Target, a halobacterial output domain-containing protein from Pseudoalteromonas (possibly a single domain of it): MEVRFEKTSIITLESLREPVLSEVSDALYALQAAPNIEALVSVLGDDVELVDDMHFNIAIKLNYQHVAACLKVELKNNEEVIVTLNSYD

Starting binder, a nanobody (VHH) numbered sequentially along its chain: QVQLQESGGGLVQPGGSLRLSCAASGFTFSKGYMRWYRQAPGEEREFVAFILLLFDITNYADSVKGRFTISRDNGKNTLYLQMNSLKPEDTAVYFCVARNYKEPLSWGQGTQVTVSS

Predicted complex (target, then binder):
Amino acid sequence: MEVRFEKTSIITLESLREPVLSEVSDALYALQAAPNIEALVSVLGDDVELVDDMHFNIAIKLNYQHVAACLKVELKNNEEVIVTLNSYD
Amino acid sequence: QVQLQESGGGLVQPGGSLRLSCAASGFTFSKGYMRWYRQAPGEEREFVAFILLLFDITNYADSVKGRFTISRDNGKNTLYLQMNSLKPEDTAVYFCVARNYKEPLSWGQGTQVTVSS
Repeated sequence: MEVRFEKTSIITLESLREPVLSEVSDALYALQAAPNIEALVSVLGDDVELVDDMHFNIAIKLNYQHVAACLKVELKNNEEVIVTLNSYD
Repeated sequence: QVQLQESGGGLVQPGGSLRLSCAASGFTFSKGYMRWYRQAPGEEREFVAFILLLFDITNYADSVKGRFTISRDNGKNTLYLQMNSLKPEDTAVYFCVARNYKEPLSWGQGTQVTVSS
């Protein structure tokens, strides 16, 4: 899917440190490489939370119980998304 | 296995320019991100510039914004840092850093930049 970023997400990306930055990078790659949400779920499994027809989230987990960040994804159409990155650490 | 080799460092006068190169092997420039960090003696490593390769998104530390430009050449598998209007405060060892999808973070060995009269 074609990924675009909400403007403040760039500032958040700049502030990330390892290991969160590496995990965010992997999730963004998977999102871009996936042709649709079904393909994304096949790769990321339950890290993807469907919110409604136009929105889903990708949890950035450091371990099974620690969510360190979230990609909030808005579907503009079948092939284009807008991403907002929230860091919780 | 990703290997990174920096080059292009040296001695330059204040107001001068340098272009750093980071040659990558074992890394596909369409997958992941690259950064430039720097470290002056006795200091912690400082973020300089970032490129998220798949999206061509770049950002810079405030101290270098407008003076430094990160870029890449996918055909040569090489990352660049163009440094203009250099200041003595820019004196440091400069490192390129790469993250390939699902692989460990890789660091180059560094290249020395010295800005002095």

The site centred on the target's helical stretch from L21 to Q32, flanked by loop residue E18 and strand residues V3 and F5. The nanobody's CDR1 met target E18, L21, S25 and Y29; CDR2 covered V3, F5, L28, Y29 and Q32; and CDR3 reached S22, D26 and Y29.

All structures and binding effects were calculated rather than measured. Each mutant was built on and compared with the best design so far, called the reference. Edits always refer to the binder.

## Mutant 1: K31T/R99Q

The K31T/R99Q mutant's predicted grip on the target was tighter than the starting design's. In CDR1, T31 touched target Y29 as K31 had. In CDR3, Q99 only grazed target S22, giving up the arginine's hydrogen bond there and its salt bridge to target D26. Meanwhile, binder R35 gained a salt bridge to target E18, and binder Y33 a hydrogen bond to the target's D26 backbone, which may have outweighed the loss. Both edits were kept.

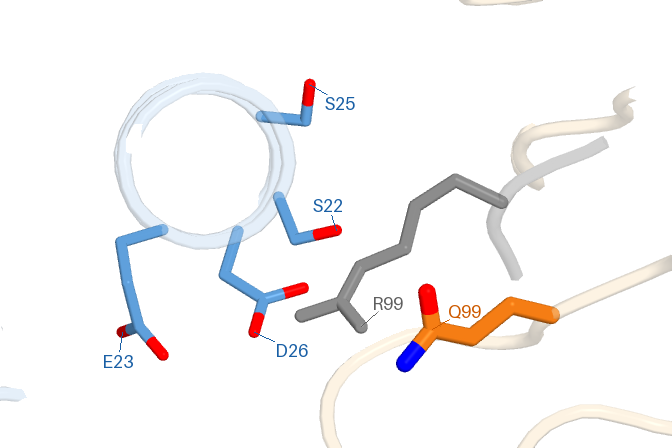
R99Q near target S22, E23, S25 and D26, with the old side chain in gray, the new one in orange and target residues in blue. Here and below, any dashes link polar atoms that lie close in one sampled model; the discussion ignores those that don't recur across predictions.

## Mutant 2: Y101F/K102R

According to the prediction, Y101F/K102R bound better than the reference. In CDR3, F101 retained the tyrosine's contacts with target D26 and Y29 and also reached A30 and V43. K102 had rested against target D26, whereas R102 hydrogen-bonded to it through its own backbone and also bonded to the target's V43 backbone. Either the wider nonpolar contact or the new bonds could have helped. Both edits were carried forward.

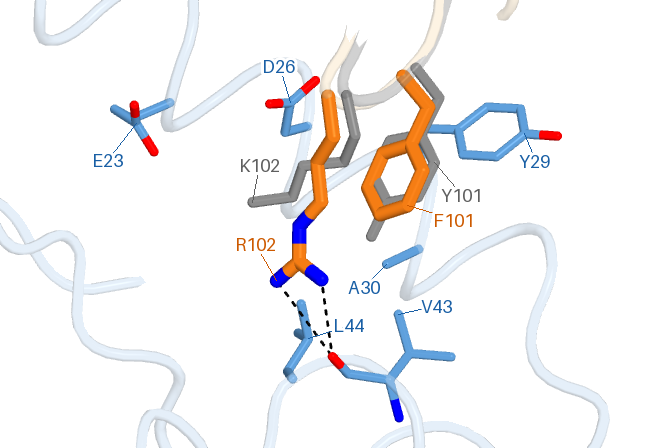
Y101F and K102R with target D26, Y29, A30 and V43.

## Mutant 3: F50I/T58N

Versus the reference, F50I/T58N was probably a far weaker binder, and it could not be placed reliably on the target. In CDR2, F50 had lain against target L21, while T58 had only brushed target E14. Isoleucine, which branches next to the backbone, may have fitted poorly against L21, although T58N could also have contributed. The pair was discarded.

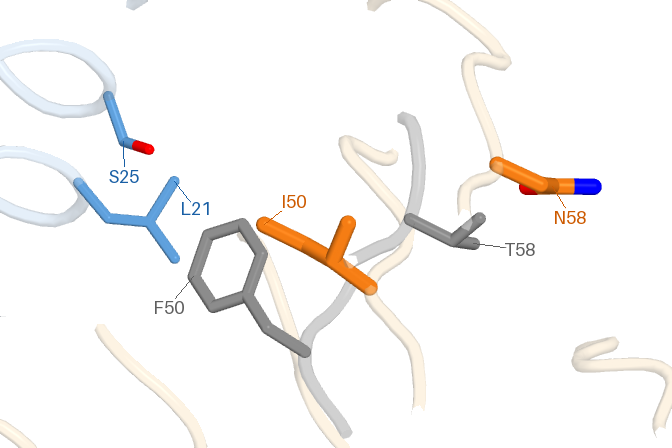
F50I and T58N with target L21 and S25.

## Mutant 4: L52Y/N59I

The modelled grip of L52Y/N59I was looser than the reference's. In CDR2, Y52 kept the leucine's contact with target S25, added L28 and hydrogen-bonded to the backbone of S25 and Y29. N59, however, had bonded to target R17 and the backbone of L13, E14 and L16, while I59 merely touched E14. Binder Y60 and D62 also lost their bonds to target R17. Losing this polar network plausibly cost more than the tyrosine added, and the reference stood.

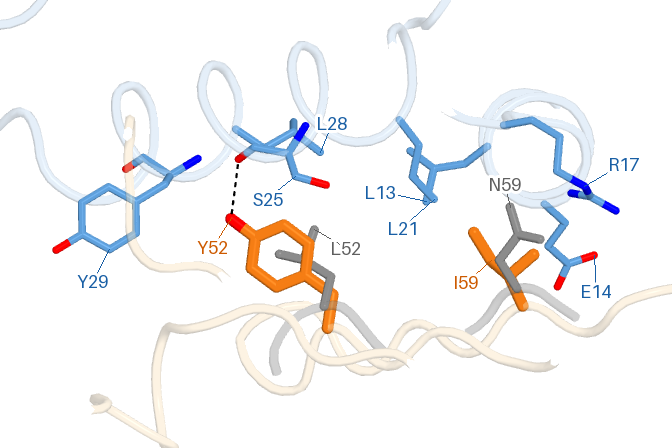
N59I and L52Y with target L13, E14, R17, S25, L28 and Y29.

## Mutant 5: L52D/N59D

L52D/N59D was predicted to bind far worse than the reference, and no dependable pose emerged. D52 put a charge where leucine had rested on target S25. Aspartate resembles asparagine in shape, but D59 lacked the amide needed to donate hydrogen bonds to target backbone carbonyls. Both charges may also have been repelled by target acids such as E14 and D26. Neither edit was kept.

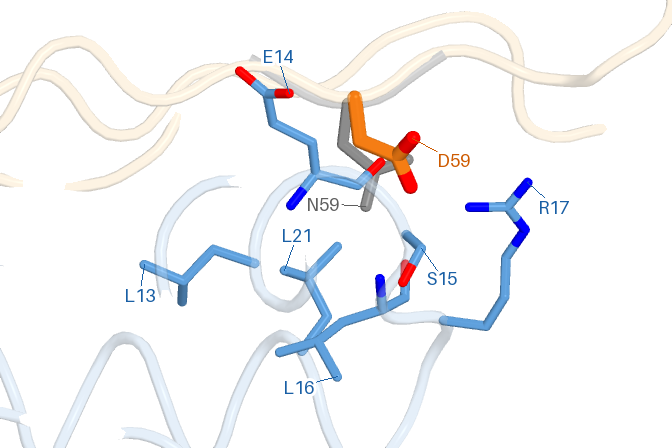
N59D, overlaid on the reference's pose, with target L13, E14, L16 and R17.

## Mutant 6: F55H/F101R

Against the reference, F55H/F101R was probably much the weaker binder. F55 in CDR2 had contacted target V3, F5, L28 and Q32; H55 held V3 and F5 and bonded to the V3 backbone, but lost L28 and Q32. R101 made no stable contact where phenylalanine had covered target D26, Y29, A30 and V43. Polar side chains apparently suited these largely nonpolar patches poorly, and the mutant was dropped.

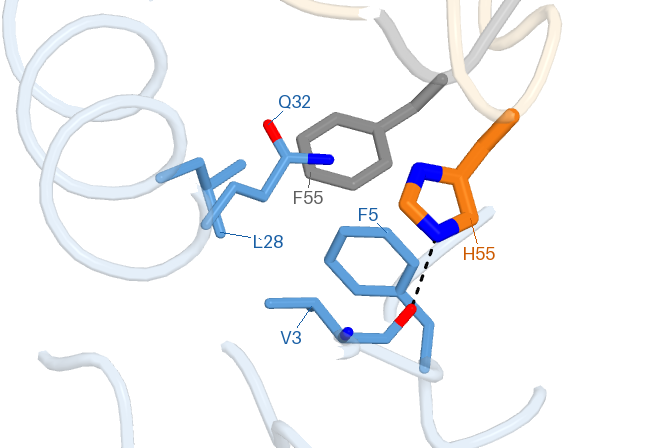
F55H with target V3, F5, L28 and Q32.

## Mutant 7: F50I/I57P

The computed grip of F50I/I57P was far looser than the reference's, with no trustworthy pose. Besides again changing the binder's contact with target L21, the mutant removed I57, which had sat against target F5 and L13. Proline may have distorted CDR2, but F50I, shared with mutant 3, was also suspect. The reference was unchanged.

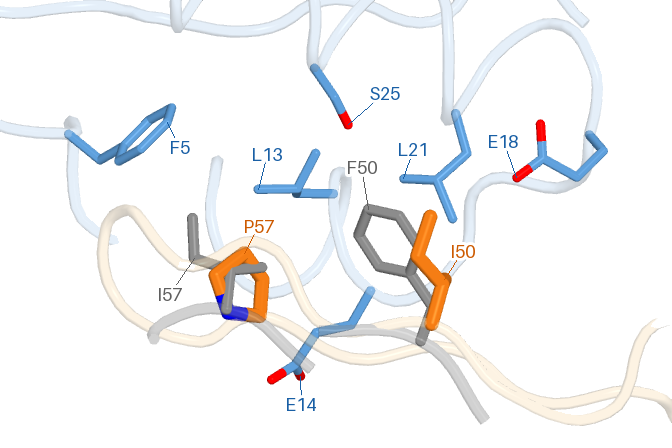
I57P and F50I with target F5, L13, L21 and S25.

## Mutant 8: T58I/N59R

By prediction, T58I/N59R bound far worse than the reference, and its placement was uncertain. T58 had made little contact, so the likelier cause was the loss of N59. Arginine can donate hydrogen bonds, but it was perhaps too long to reach the target's L13, E14 and L16 backbone in the same way, and it brought positive charge near target R17. Both edits were rejected.

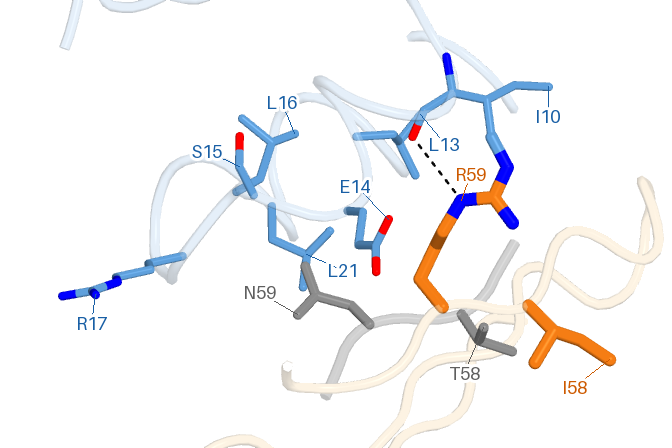
N59R and T58I with target L13, E14, L16 and R17.

## Mutant 9: F55Y/F101Y

Compared with the reference, F55Y/F101Y was probably the weaker binder. Each edit added a hydroxyl to a ring. Y55 hydrogen-bonded to target Q32 but lost L28, Y101 lost target V43, and binder R102 lost its backbone bond to target D26. The new bond seemingly did not repay these losses, and the mutant was set aside.

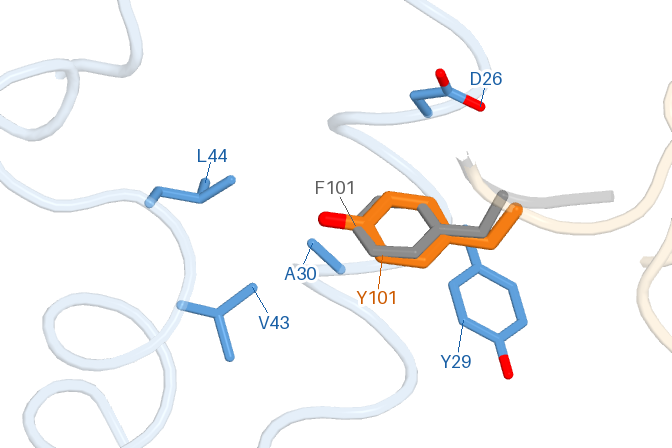
F101Y with target D26, Y29, A30 and V43.

## Mutant 10: I57V/F101Y

The predicted hold of I57V/F101Y on the target was far looser than the reference's. The shorter V57 still touched target L13 but no longer F5, and Y101 lost target A30 and V43. Binder N59 and Y60 also lost their hydrogen bonds to target R17. Trimming position 57 may have unsettled this side of CDR2, although its effect was not isolated. Neither edit was retained.

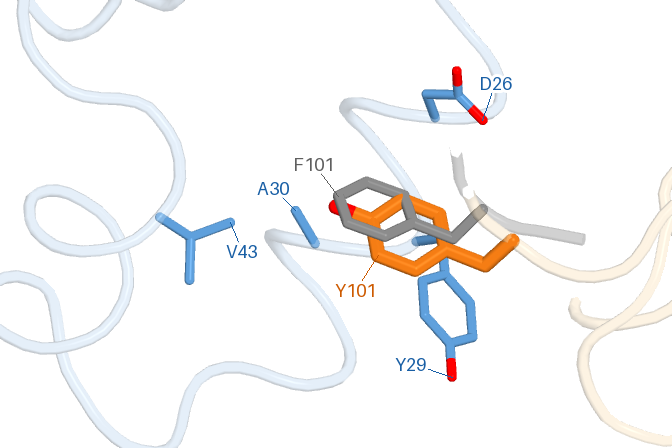
F101Y with target D26, Y29, A30 and V43.

## Mutant 11: Y33S/R102M

In the prediction, Y33S/R102M bound worse than the reference. Y33 in CDR1 had both lain against and hydrogen-bonded to target S25 and D26, whereas the small S33 bonded only to S25. M102 kept the backbone bond to target D26, but its nonpolar side chain could not bond to V43. New bonds from binder Q99 to target S25 and D26 apparently did not compensate, and the reference remained.

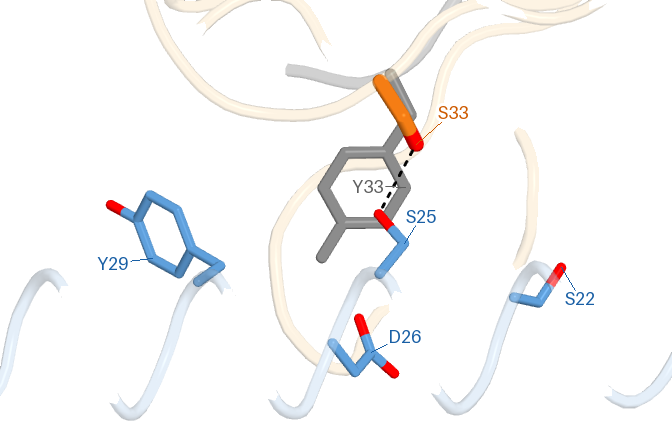
Y33S with target S22, S25, D26 and Y29.

## Mutant 12: G32F/F50L

Versus the reference, G32F/F50L was probably the stronger binder. G32 in CDR1 had made no stable contact, but the backbone of F32 hydrogen-bonded to target Y29. Binder L53 gained a similar bond and L52 also met Y29, although T31 lost it and Y33 lost its bonds to the target backbone. Replacing flexible glycine may have settled the loops around Y29. L50 preserved the contact with target L21, suggesting that this position needed a suitable shape more than a ring. Both edits entered the reference.

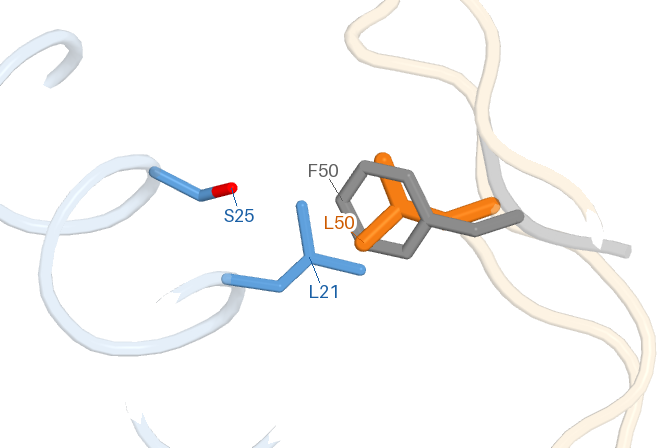
F50L with target L21 and S25.

## Mutant 13: Q99R/R102K

The modelled grip of Q99R/R102K, which restored two starting residues, was far looser than the reference's. Q99 had only skimmed target S22 and D26, while R99 formed a salt bridge to D26. K102 bonded to target D26 through its backbone but lacked the arginine's bond to V43. These contacts did not explain so large a drop, but as in mutant 1, the design with the R99 salt bridge fared worse. The reversions were discarded.

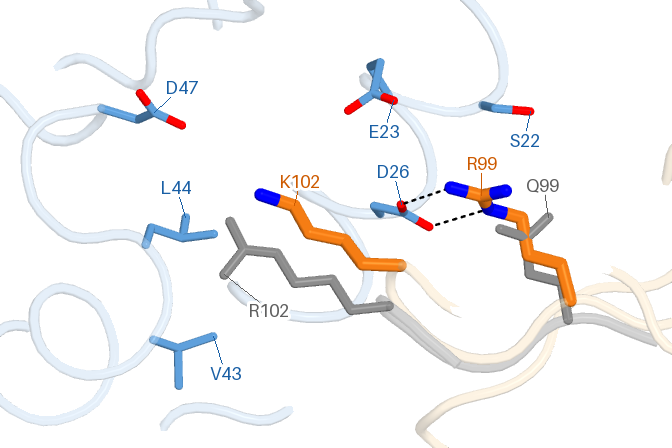
R102K and Q99R with target S22, D26 and V43.

## Mutant 14: L53F/R102N

According to the prediction, L53F/R102N bound far worse than the reference and found no reliable pose. L53 in CDR2 had bonded to target Y29 through its backbone, an arrangement that a bulkier ring may have disturbed. N102 was probably too short to reach target V43 as arginine had. Neither edit was kept.

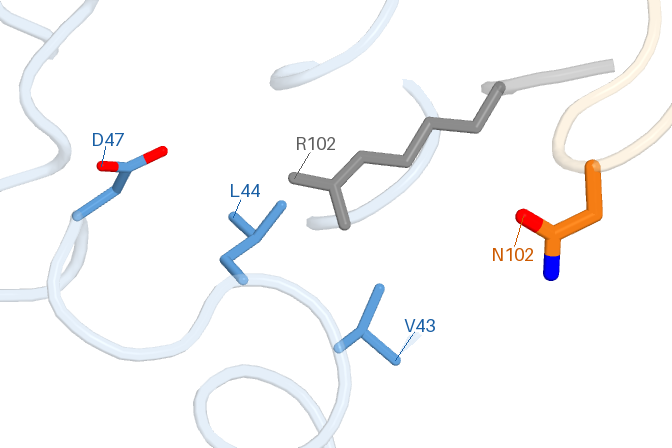
R102N, overlaid on the reference's pose, with target V43, L44 and D47.

## Mutant 15: N59L/R102L

Relative to the reference, N59L/R102L was probably a far weaker binder, with no convincing placement. N59 had touched target L21 and bonded to the backbone of L13, E14 and L16, and R102 to that of V43. Leucine side chains cannot form hydrogen bonds, which plausibly accounted for the result. The pair was rejected.

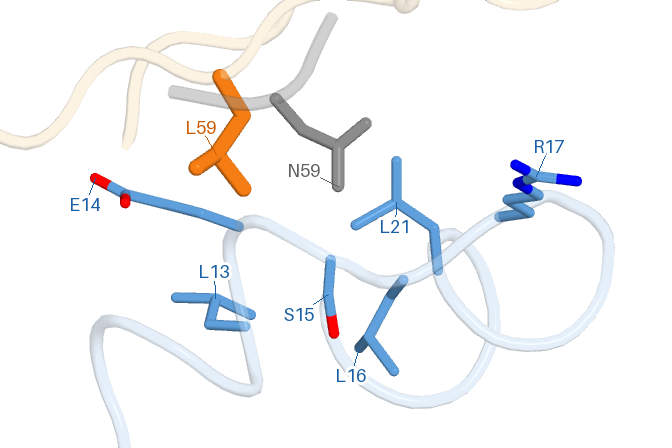
N59L with target L13, E14, L16 and L21.

## Mutant 16: F101Y/E103G

The computed grip of F101Y/E103G was tighter than the reference's. Y101 kept target D26 and A30 and exchanged V43 and L44 for Y29, while binder R102 lost its bond to V43. Neither E103 nor G103 contacted the target steadily, so the contacts offered no clear explanation. Because F101Y had also appeared in mutants 9 and 10, its value may have depended on context, or glycine may have helped by freeing CDR3 or removing a negative charge. Both edits were adopted.

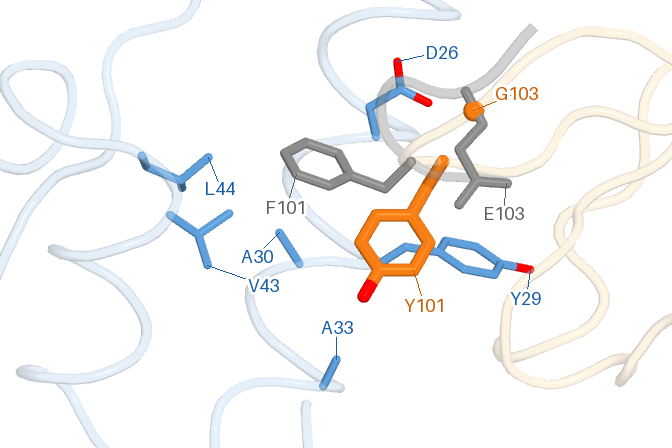
F101Y and E103G with target D26, Y29, A30, V43 and L44.

## Mutant 17: L52I/F55L

L52I/F55L was predicted to bind far worse than the reference. I52 kept target S25 but lost Y29, and L55 kept target V3, F5 and L28 but lost Y29 and Q32. The backbones of binder F32, L53 and L54 all lost their bonds to target Y29. Although conservative, the edits together seemed to undo the fit around that tyrosine, and they were dropped.

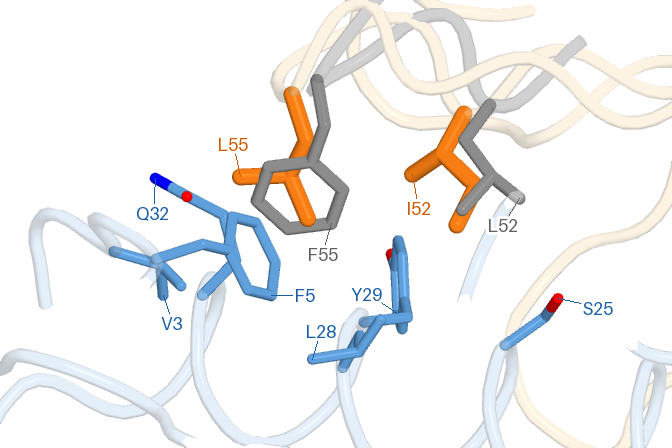
F55L and L52I with target V3, F5, S25, L28, Y29 and Q32.

## Final design and target preferences

The best design was mutant 16, which differed from the start by K31T/G32F/F50L/R99Q/K102R/E103G, with position 101 back at tyrosine. It was predicted to bind far better than the start, through a confidently modelled interface.

Final sequence: QVQLQESGGGLVQPGGSLRLSCAASGFTFSTFYMRWYRQAPGEEREFVALILLLFDITNYADSVKGRFTISRDNGKNTLYLQMNSLKPEDTAVYFCVAQNYRGPLSWGQGTQVTVSS

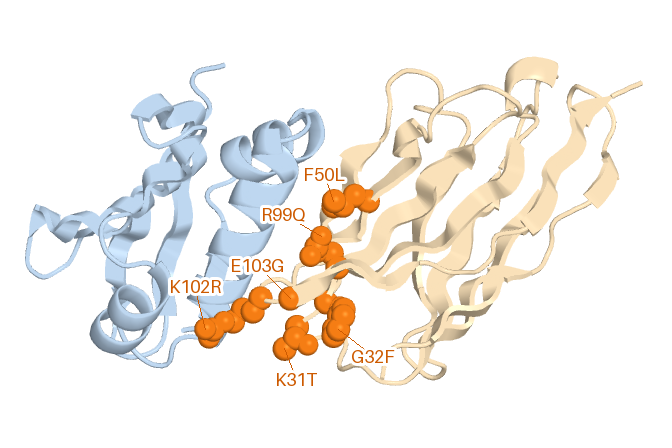
The final complex, with the target in pale blue, the binder in pale orange and side chains that differ from the start as orange spheres.

Because edits came in pairs, preferences at single positions remained inferences. The predictions favored enclosing target Y29 with backbone hydrogen bonds from binder F32, L53 and L54 and side-chain contacts from Y33, L52, F55 and Y101. They favored nonpolar side chains of particular shapes: phenylalanine at binder 55 for target V3, F5 and L28, isoleucine at 57 for F5 and L13, leucine at 52 for S25 and Y29, and leucine or phenylalanine at 50 for L21. Position 101 suited phenylalanine or tyrosine, depending on context.

Among the binder's polar residues, the predictions favored asparagine at 59 for the target's L13, E14 and L16 backbone, tyrosine at 33 for D26, glutamine at 99 and arginine at 102, although the last two were not among the final design's main contacts. The untested binder residues R35 and D62 formed salt bridges to target E18 and R17, respectively. The changes to avoid, by prediction, were replacing N59, F55 or L52, placing isoleucine at 50, shrinking the side chains at 33 or 57, and putting arginine at 99 or 101.